# Substitutions in a minibinder for a Mameliella leucine-rich repeat protein

The target was a leucine-rich repeat domain-containing protein from unclassified Mameliella, possibly just one domain of it.

Target sequence: MEDEERLQELWLDGTAVTDLSPLARCRGLRQLSIRRTGVTDLSPLKGLPKLAVLDLTGSQVQDLRPILGLPALCEGEGEVGISFEDTPAALRDRALARIAETEDPEVRASDLVDHLTGGARLTGWRGDA

Starting binder, 63 residues: QEYYRIYIDAEQGEFYFENGDGRYVVNLDDFTEVIEEFKDFTEFDDVYEVIELILRQLLPERQ

Structure prediction before any mutation:
């Protein structure tokens, strides 16, 4: 059976969607927007190889750690971005709230990954310039 | 190969999908009919299966 990668972009903003498990097989997905939805659990997205742009703004996501399983978002060299303002995750953690307000999407994604890994790269404050 | 970009816009009451052939718009006023129309476009496409499962979450049984 061949991999099917045809769904590349999905916008679900403002809908009643809550369960992302149907997306676990969408290996071609590059962009997903779930703004203002009741989604709480990102774990179905883990391992999607091409998902690089993710907008969670105003959703109900509490745990952002599943994004560490998104190689294109975490280590991508192209257009990447994750927006997570107005989520329980950002509200419960002052560092996440500050990262969420970062305007540069590549910096925001890098800082988020660093935060979620606890700075395991040993260079968590190296802001290369 | 072909690609799909799919937009569900609950505020405008519209469902869009795009592929290499064009853009198609369906009204969300009747989610049941949208699902049945998508079913008739069946060639065992994983995209169809995913979208059907998403659209079923938008049905009134959440009331």
């Amino acid at each position: 059976m061949e991999d099917e990668e045809r769904l590349q972009e999905l916008w679900l903003d403002g809908t009643a969607v809550t369960d992302l498990s149907p997306l676990a097989r969408c290996r071609g997905l590059r962009q997903l927007s779930i703004r203002r939805t009741g989604v709480t659990d990102l774990s179905p997205l883990k391992g999607l190889p091409k998902l690089a742009v993710l907008d969670l703004t105003g959703s109900q996501v509490q745990d952002l750690r599943p994004i560490l399983g998104l190689p294109a978002l975490c280590e991508g060299e192209g257009e990447v971005g994750i927006s997570f303002e107005d989520t329980p995750a950002a509200l419960r953690d002052r560092a996440l709230a500050r990262i969420a307000e970062t305007e540069d999407p590549e910096v925001r994604a890098s800082d988020l990954v660093d935060h979620l890994t606890g700075g395991a790269r040993l260079t968590g404050w190296r802001g290369d310039a | 190969q072909e690609y799909y970009r799919i937009y569900i816009d609950a505020e405008q009451g519209e469902f869009y999908f795009e592929n290499g052939d064009g853009r198609y718009v369906v009204n969300l006023d009747d989610f049941t009919e949208v699902i049945e129309e998508f079913k008739d476009f069946t060639e065992f496409d994983d995209v169809y299966e995913v979208i059907e499962l998403i659209l079923r979450q938008l049905l009134p049984e959440r009331q």

All structures and binding effects described here came from computation rather than measurement.

## Step 1: p.Ile8Gly/p.Val47Ile/p.Leu58Glu

Predicted binding strength for p.Ile8Gly/p.Val47Ile/p.Leu58Glu was far lower than for the reference, the best design so far, here the starting binder. The variant could not be placed reliably. Binder Ile8 had rested against target Leu12 and Thr15, Val47 against Arg6, and Leu58 against Thr15, Ala16 and Val17. Removing a side chain and adding a charge probably both hurt that largely nonpolar packing.

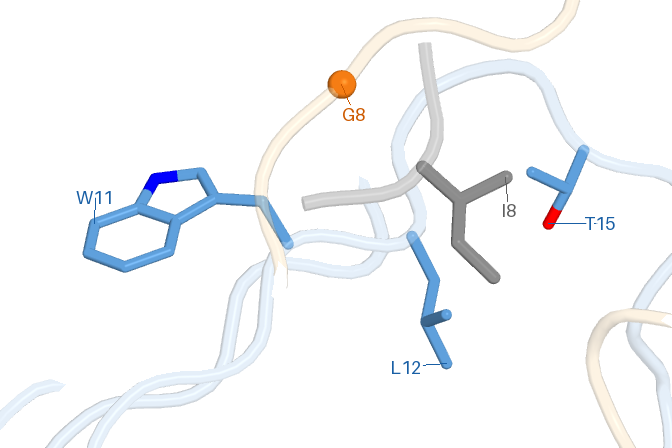
Binder p.Ile8Gly, with the old side chain gray, the new residue orange, and target Trp11, Leu12 and Thr15 blue. The close-ups each come from a single predicted structure, whose polar contacts are dashed; the text follows the consensus of the predictions, so the two can differ.

## Step 2: p.Tyr7Trp/p.Asp45Thr/p.Leu58Pro

With p.Tyr7Trp/p.Asp45Thr/p.Leu58Pro, the binder was predicted to bind more weakly than the reference. Its position became uncertain. Binder Tyr7 had lain against target Trp11, and Asp45 had formed a salt bridge with target Arg6. Threonine cannot form that bridge, and proline at 58 may have distorted the binder's second helix.

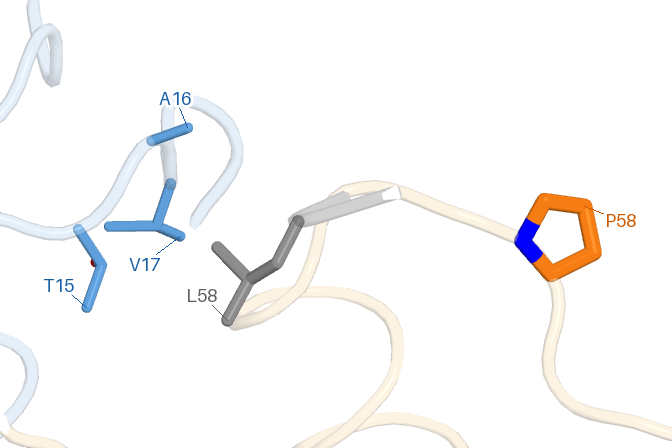
Binder p.Leu58Pro laid onto the earlier pose, with target Thr15, Ala16 and Val17.

## Step 3: p.Tyr3Arg/p.Ile8Met/p.Arg62Asn

Modelled affinity decreased following p.Tyr3Arg/p.Ile8Met/p.Arg62Asn. No dependable binding arrangement emerged. Binder Tyr3 had touched target Gln8, while Arg62 had no lasting contact. Flexible methionine may suit a strand less well than branched isoleucine, though its effect was not isolated.

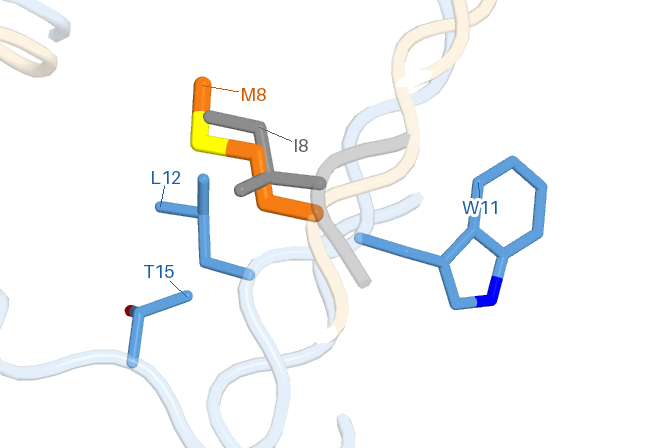
Binder p.Ile8Met with target Trp11, Leu12 and Thr15.

## Step 4: p.Ile54Arg

Binding strength for p.Ile54Arg was computed to be far lower than for the reference. This substitution alone left the binder without a reliable placement. Ile54, in its second helix, had nestled against target Leu12 and Pro22, a nonpolar patch that presumably could not accommodate a long, charged side chain.

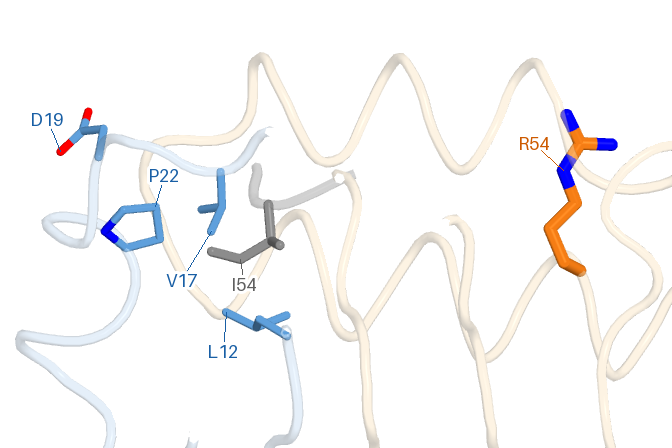
Binder p.Ile54Arg laid onto the earlier pose, with target Leu12, Val17, Asp19 and Pro22.

## Step 5: p.Phe44Asp

The p.Phe44Asp binder was expected to bind more strongly and became the reference. Phenylalanine in this binder loop had made no consistent contact, whereas aspartate formed a salt bridge with target Arg6. Binder Tyr4 also gained a backbone hydrogen bond to target Glu9. These gains apparently outweighed having a negative charge near target Glu4.

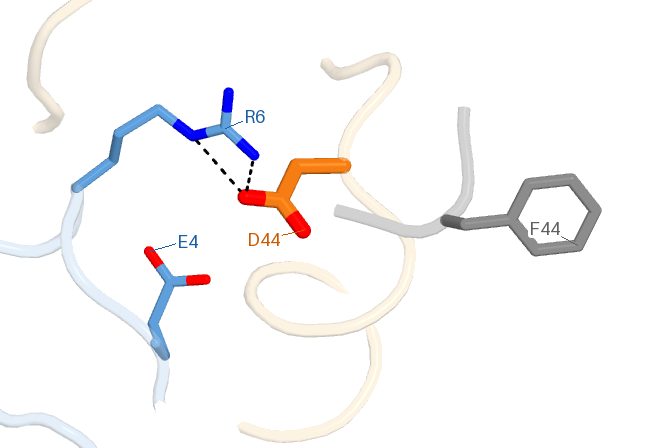
Binder p.Phe44Asp, the old binder laid onto the new pose, with target Glu4 and Arg6.

## Step 6: p.Val47Ala

Predicted affinity was roughly maintained following p.Val47Ala, and the reference stayed. Binder Val47 now sat against target Glu4, which the smaller alanine only grazed. Other contacts slipped too, including binder Ile54 with target Leu12. The contacts did not explain why these losses cost so little.

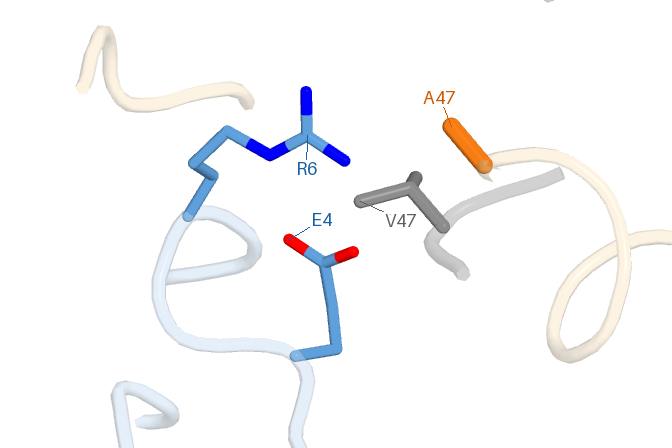
Binder p.Val47Ala with target Glu4 and Arg6.

## Step 7: p.Gln1Glu/p.Asp44Arg/p.Leu58Trp

Computed binding strength for p.Gln1Glu/p.Asp44Arg/p.Leu58Trp was lower than for the reference. The variant's placement was unreliable. Binder Gln1 had only brushed target Arg6, but arginine at 44 replaced that residue's salt-bridge partner with a like charge. Tryptophan at 58 may also have been too bulky beside target Thr15 and Ala16.

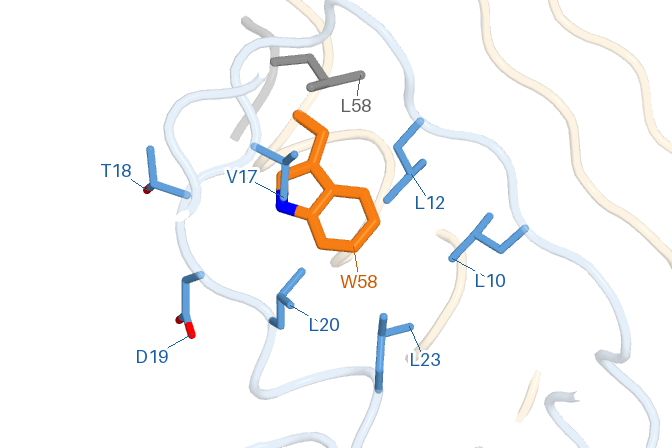
Binder p.Leu58Trp with target residues including Leu12, Val17 and Leu23.

## Step 8: p.Glu2Gly/p.Asp46Ser/p.Leu58Ile

The p.Glu2Gly/p.Asp46Ser/p.Leu58Ile binder was predicted to bind more strongly, and all three substitutions were carried forward. Binder Asp46 had crowded the like charge of target Glu4, while serine hydrogen-bonded to it. Trading repulsion for a bond was a plausible, though unisolated, explanation. Binder Ile58 kept target Thr15 but lost Ala16, and position 2 still only skimmed target Arg6.

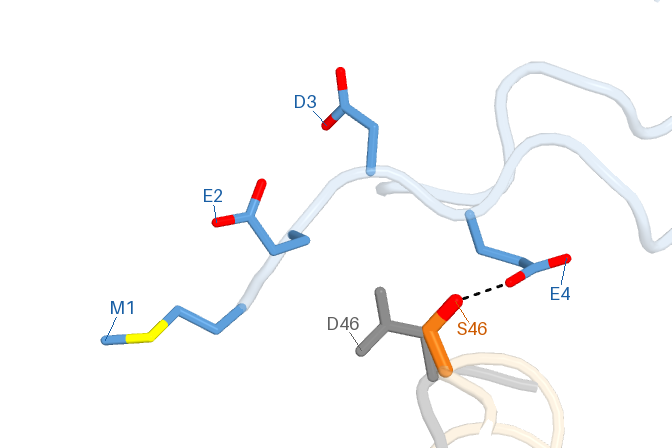
Binder p.Asp46Ser with target Met1, Glu2, Asp3 and Glu4.

## Step 9: p.Ile6Val/p.Asn19Glu/p.Val47Leu

Modelled affinity increased following p.Ile6Val/p.Asn19Glu/p.Val47Leu, giving a new reference. Binder Val6 preserved isoleucine's contacts with target Leu7 and Leu10 and its backbone bonds to Glu9 and Trp11. Position 19, previously unengaged in the binder's second strand, formed a salt bridge with target Arg6, and the longer Leu47 reached target Leu7. Binder Gln1 and Tyr4 also gained hydrogen bonds to Arg6. Any of these gains could have contributed.

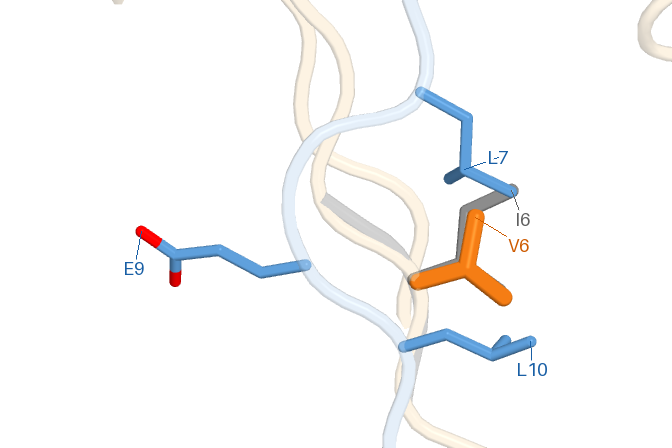
Binder p.Ile6Val with target Leu7, Glu9 and Leu10.

## Step 10: p.Gln1Arg/p.Glu11Trp/p.Gln57Asn

Predicted binding strength for p.Gln1Arg/p.Glu11Trp/p.Gln57Asn fell far below the reference. No trustworthy complex was obtained. Binder Gln1 had hydrogen-bonded to target Arg6, which arginine might repel, and tryptophan could not replace the salt bridge from binder Glu11 to target Arg36. Binder Gln57 had bonded to the backbone of target Thr18 and Asp19, possibly beyond asparagine's shorter reach.

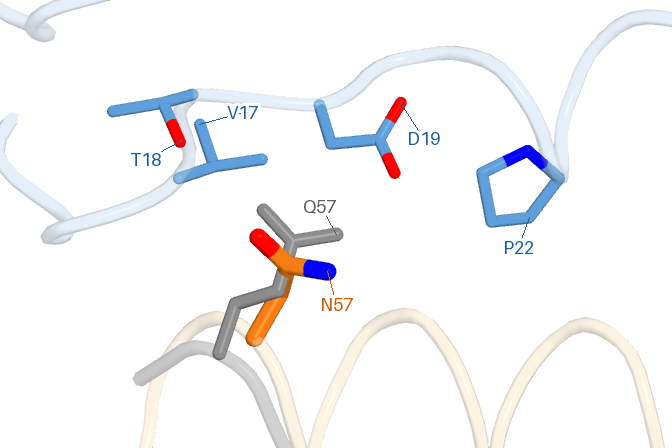
Binder p.Gln57Asn with target Val17, Thr18, Asp19 and Pro22.

## Step 11: p.Arg5Val/p.Ser46Pro/p.Leu47Met

The p.Arg5Val/p.Ser46Pro/p.Leu47Met binder was expected to bind much more weakly than the reference. Binder Val5 still touched target Glu9, though without a complementary charge, and Met47 still reached target Leu7. Proline at 46, lacking serine's hydroxyl, lost the hydrogen bond to target Glu4, a likely contributor. Binder Gln1 and Glu11 also let go of target Arg6 and Arg36, respectively.

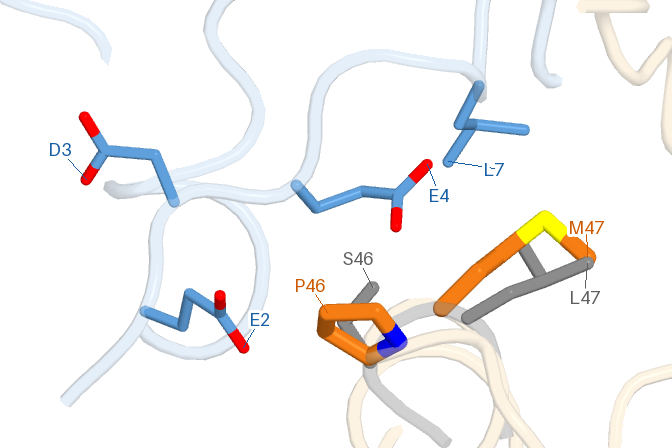
Binder p.Leu47Met and p.Ser46Pro with target Glu2, Asp3, Glu4 and Leu7.

## Step 12: p.Tyr4Phe

Computed affinity decreased following p.Tyr4Phe. This removed only a hydroxyl from the binder's first strand. Backbone pairing survived, but position 4 lost its additional hydrogen bond to target Arg6 and its contact with target Glu4. Binder Gln1 and Glu19 also disengaged from Arg6, suggesting that the hydroxyl helped organize this polar cluster.

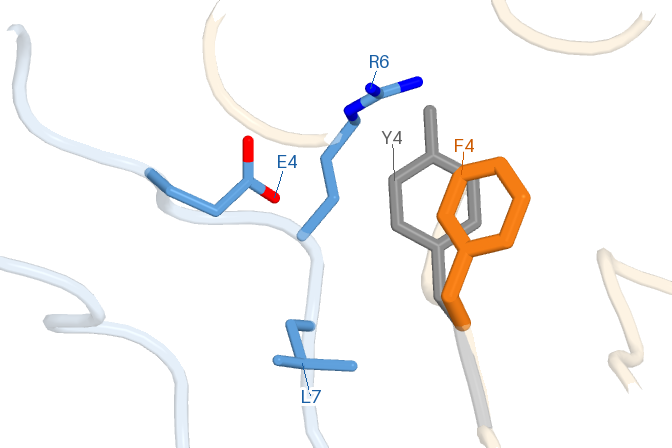
Binder p.Tyr4Phe with target Glu4, Arg6 and Leu7.

## Step 13: p.Tyr4Trp/p.Glu11Gln

Modelled binding strength for p.Tyr4Trp/p.Glu11Gln was lower than for the reference. Binder Trp4 leaned on target Arg6 and Leu7 but lacked tyrosine's extra hydrogen bond, so a larger ring seemed no replacement for the hydroxyl. Neutral Gln11 also gave up the binder's salt bridge to target Arg36.

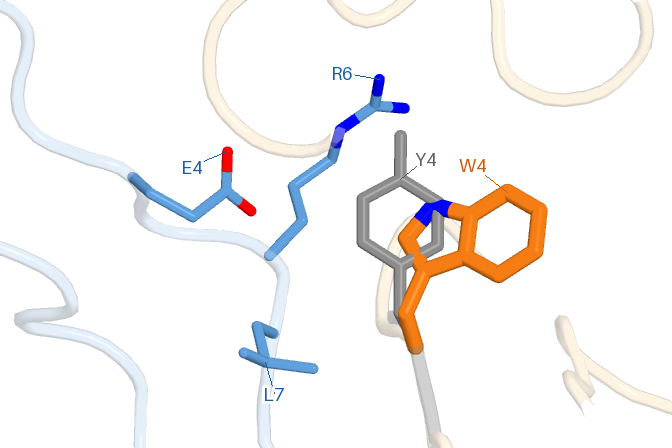
Binder p.Tyr4Trp with target Glu4, Arg6 and Leu7.

## Step 14: p.Tyr4Leu/p.Ile8Tyr/p.Leu53Trp

The p.Tyr4Leu/p.Ile8Tyr/p.Leu53Trp binder was predicted to bind far more weakly than the reference. Binder Leu4 lacked the hydroxyl's bond to target Arg6, and Tyr8 lost target Leu12. Salt bridges from binder Glu11 and Asp44 disappeared as well. Binder Trp53 reached target Asp19 as well as Pro22, and Glu49 bridged to target Arg25, evidently without compensating.

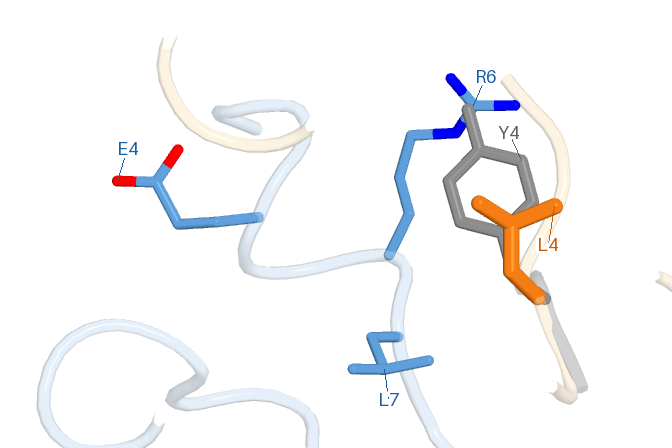
Binder p.Tyr4Leu with target Glu4, Arg6 and Leu7.

## Step 15: p.Tyr7Glu/p.Leu53Gly

Predicted affinity increased following p.Tyr7Glu/p.Leu53Gly, and this variant became the reference. Binder Glu7 lay against target Trp11 as tyrosine had, while Gly53 gave up most of leucine's contact with target Pro22. Binder Gln1 lost its hydrogen bond to target Arg6, and Glu11 its bridge to target Arg36. The contacts did not account for the improvement, but suggested that these interactions were dispensable.

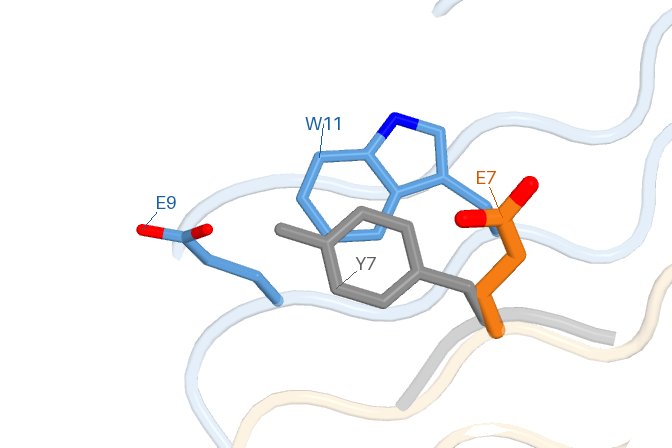
Binder p.Tyr7Glu with target Glu9 and Trp11.

## Step 16: p.Tyr3Pro/p.Tyr4Phe

Computed binding strength for p.Tyr3Pro/p.Tyr4Phe was far lower than for the reference. Binder Pro3 still touched target Gln8, but Phe4 again lost the hydroxyl's bond to target Arg6, and Glu19 lost its salt bridge there. Proline may have added strain just before the binder's first strand.

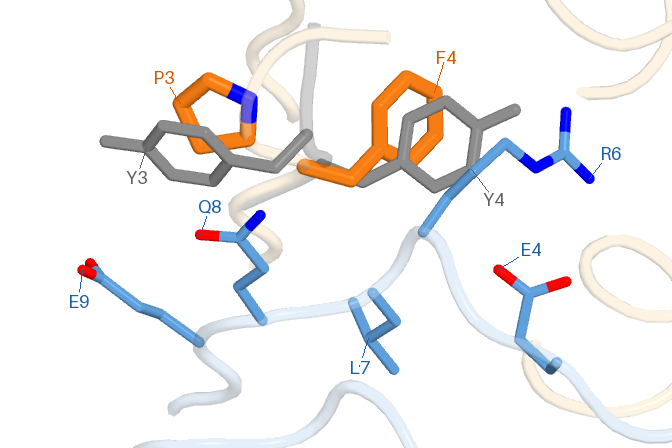
Binder p.Tyr4Phe and p.Tyr3Pro with target Glu4, Arg6, Leu7, Gln8 and Glu9.

## Step 17: p.Gln1Leu/p.Ile8Leu/p.Glu49His

The p.Gln1Leu/p.Ile8Leu/p.Glu49His binder was expected to bind much more weakly than the reference. Binder Leu8 kept its backbone bond to target Trp11 and its contact with Leu12 but lost Thr15, hinting that isoleucine's shape mattered. Binder position 1 lost its faint contact with target Arg6, His49 settled against target Met1, and Tyr4 left target Glu4. These small shifts did not clearly explain so large a drop.

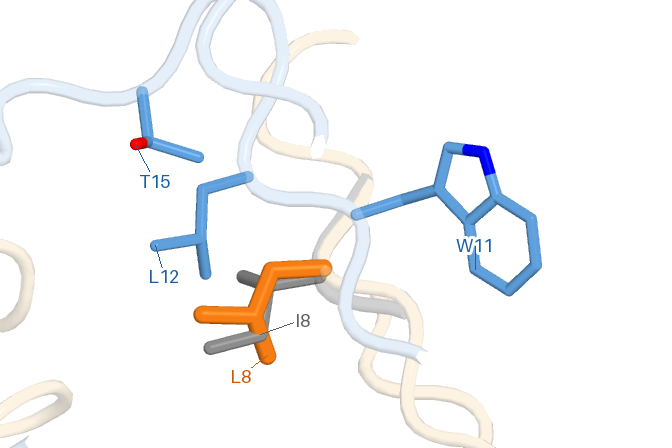
Binder p.Ile8Leu with target Trp11, Leu12 and Thr15.

## Step 18: p.Tyr4Phe/p.Glu7Arg/p.Arg62Met

Modelled affinity decreased following p.Tyr4Phe/p.Glu7Arg/p.Arg62Met. Binder Arg7 still rested against target Trp11, and position 62 remained unengaged. Phe4 lost the hydroxyl's bond to target Arg6, the contact with Glu4 and, this time, the backbone bond to Glu9. Given step 12, it was the likeliest cause.

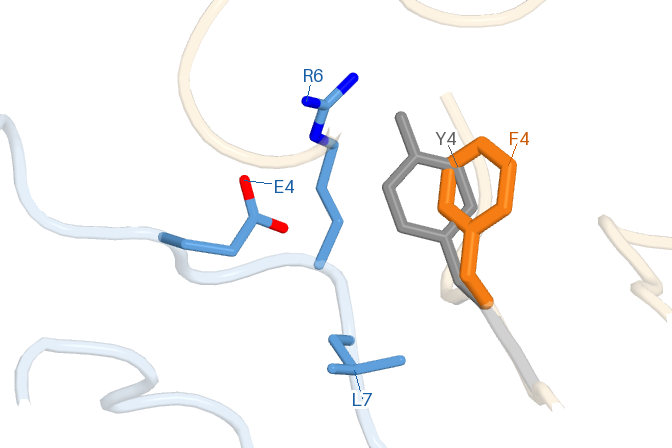
Binder p.Tyr4Phe with target Glu4, Arg6 and Leu7.

## What the predictions favored

The best design came from step 15, with a confidently modelled interface and far stronger predicted binding than the start. It carried p.Glu2Gly/p.Ile6Val/p.Tyr7Glu/p.Asn19Glu/p.Phe44Asp/p.Asp46Ser/p.Val47Leu/p.Leu53Gly/p.Leu58Ile.

Final binder sequence: QGYYRVEIDAEQGEFYFEEGDGRYVVNLDDFTEVIEEFKDFTEDDSLYEVIEGILRQILPERQ

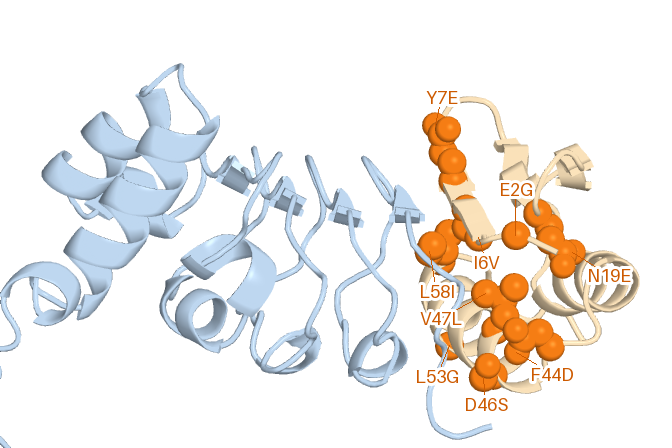
The final complex, with the target pale blue, the binder pale orange, and side chains that differ from the start as orange spheres.

The predictions favored a binder strand pairing through positions 4, 6 and 8 with the target backbone from Arg6 to Trp11. They preferred tyrosine at 4, with its hydroxyl for target Arg6, a branched nonpolar residue at 6, and isoleucine at 8 against target Leu12 and Thr15. Every variant replacing Tyr4 or Ile8 fared worse, although Ile8 was never changed alone.

Acidic binder residues near target Arg6 were favored. Asp44 helped by itself, though only Glu19 held a salt bridge there in the final model. Beside target Glu4, the preferred residue at binder position 46 was a neutral hydrogen-bond donor, serine.

Along the binder's second helix, the models favored moderately sized nonpolar side chains at 47, 54 and 58, with Gln57 reaching the target backbone. The clearest things to avoid were arginine at 54 and losing the Tyr4 hydroxyl. Proline at 3, 46 or 58, arginine at 44, and glutamate or tryptophan at 58 also looked unfavorable, but were only tested alongside other substitutions.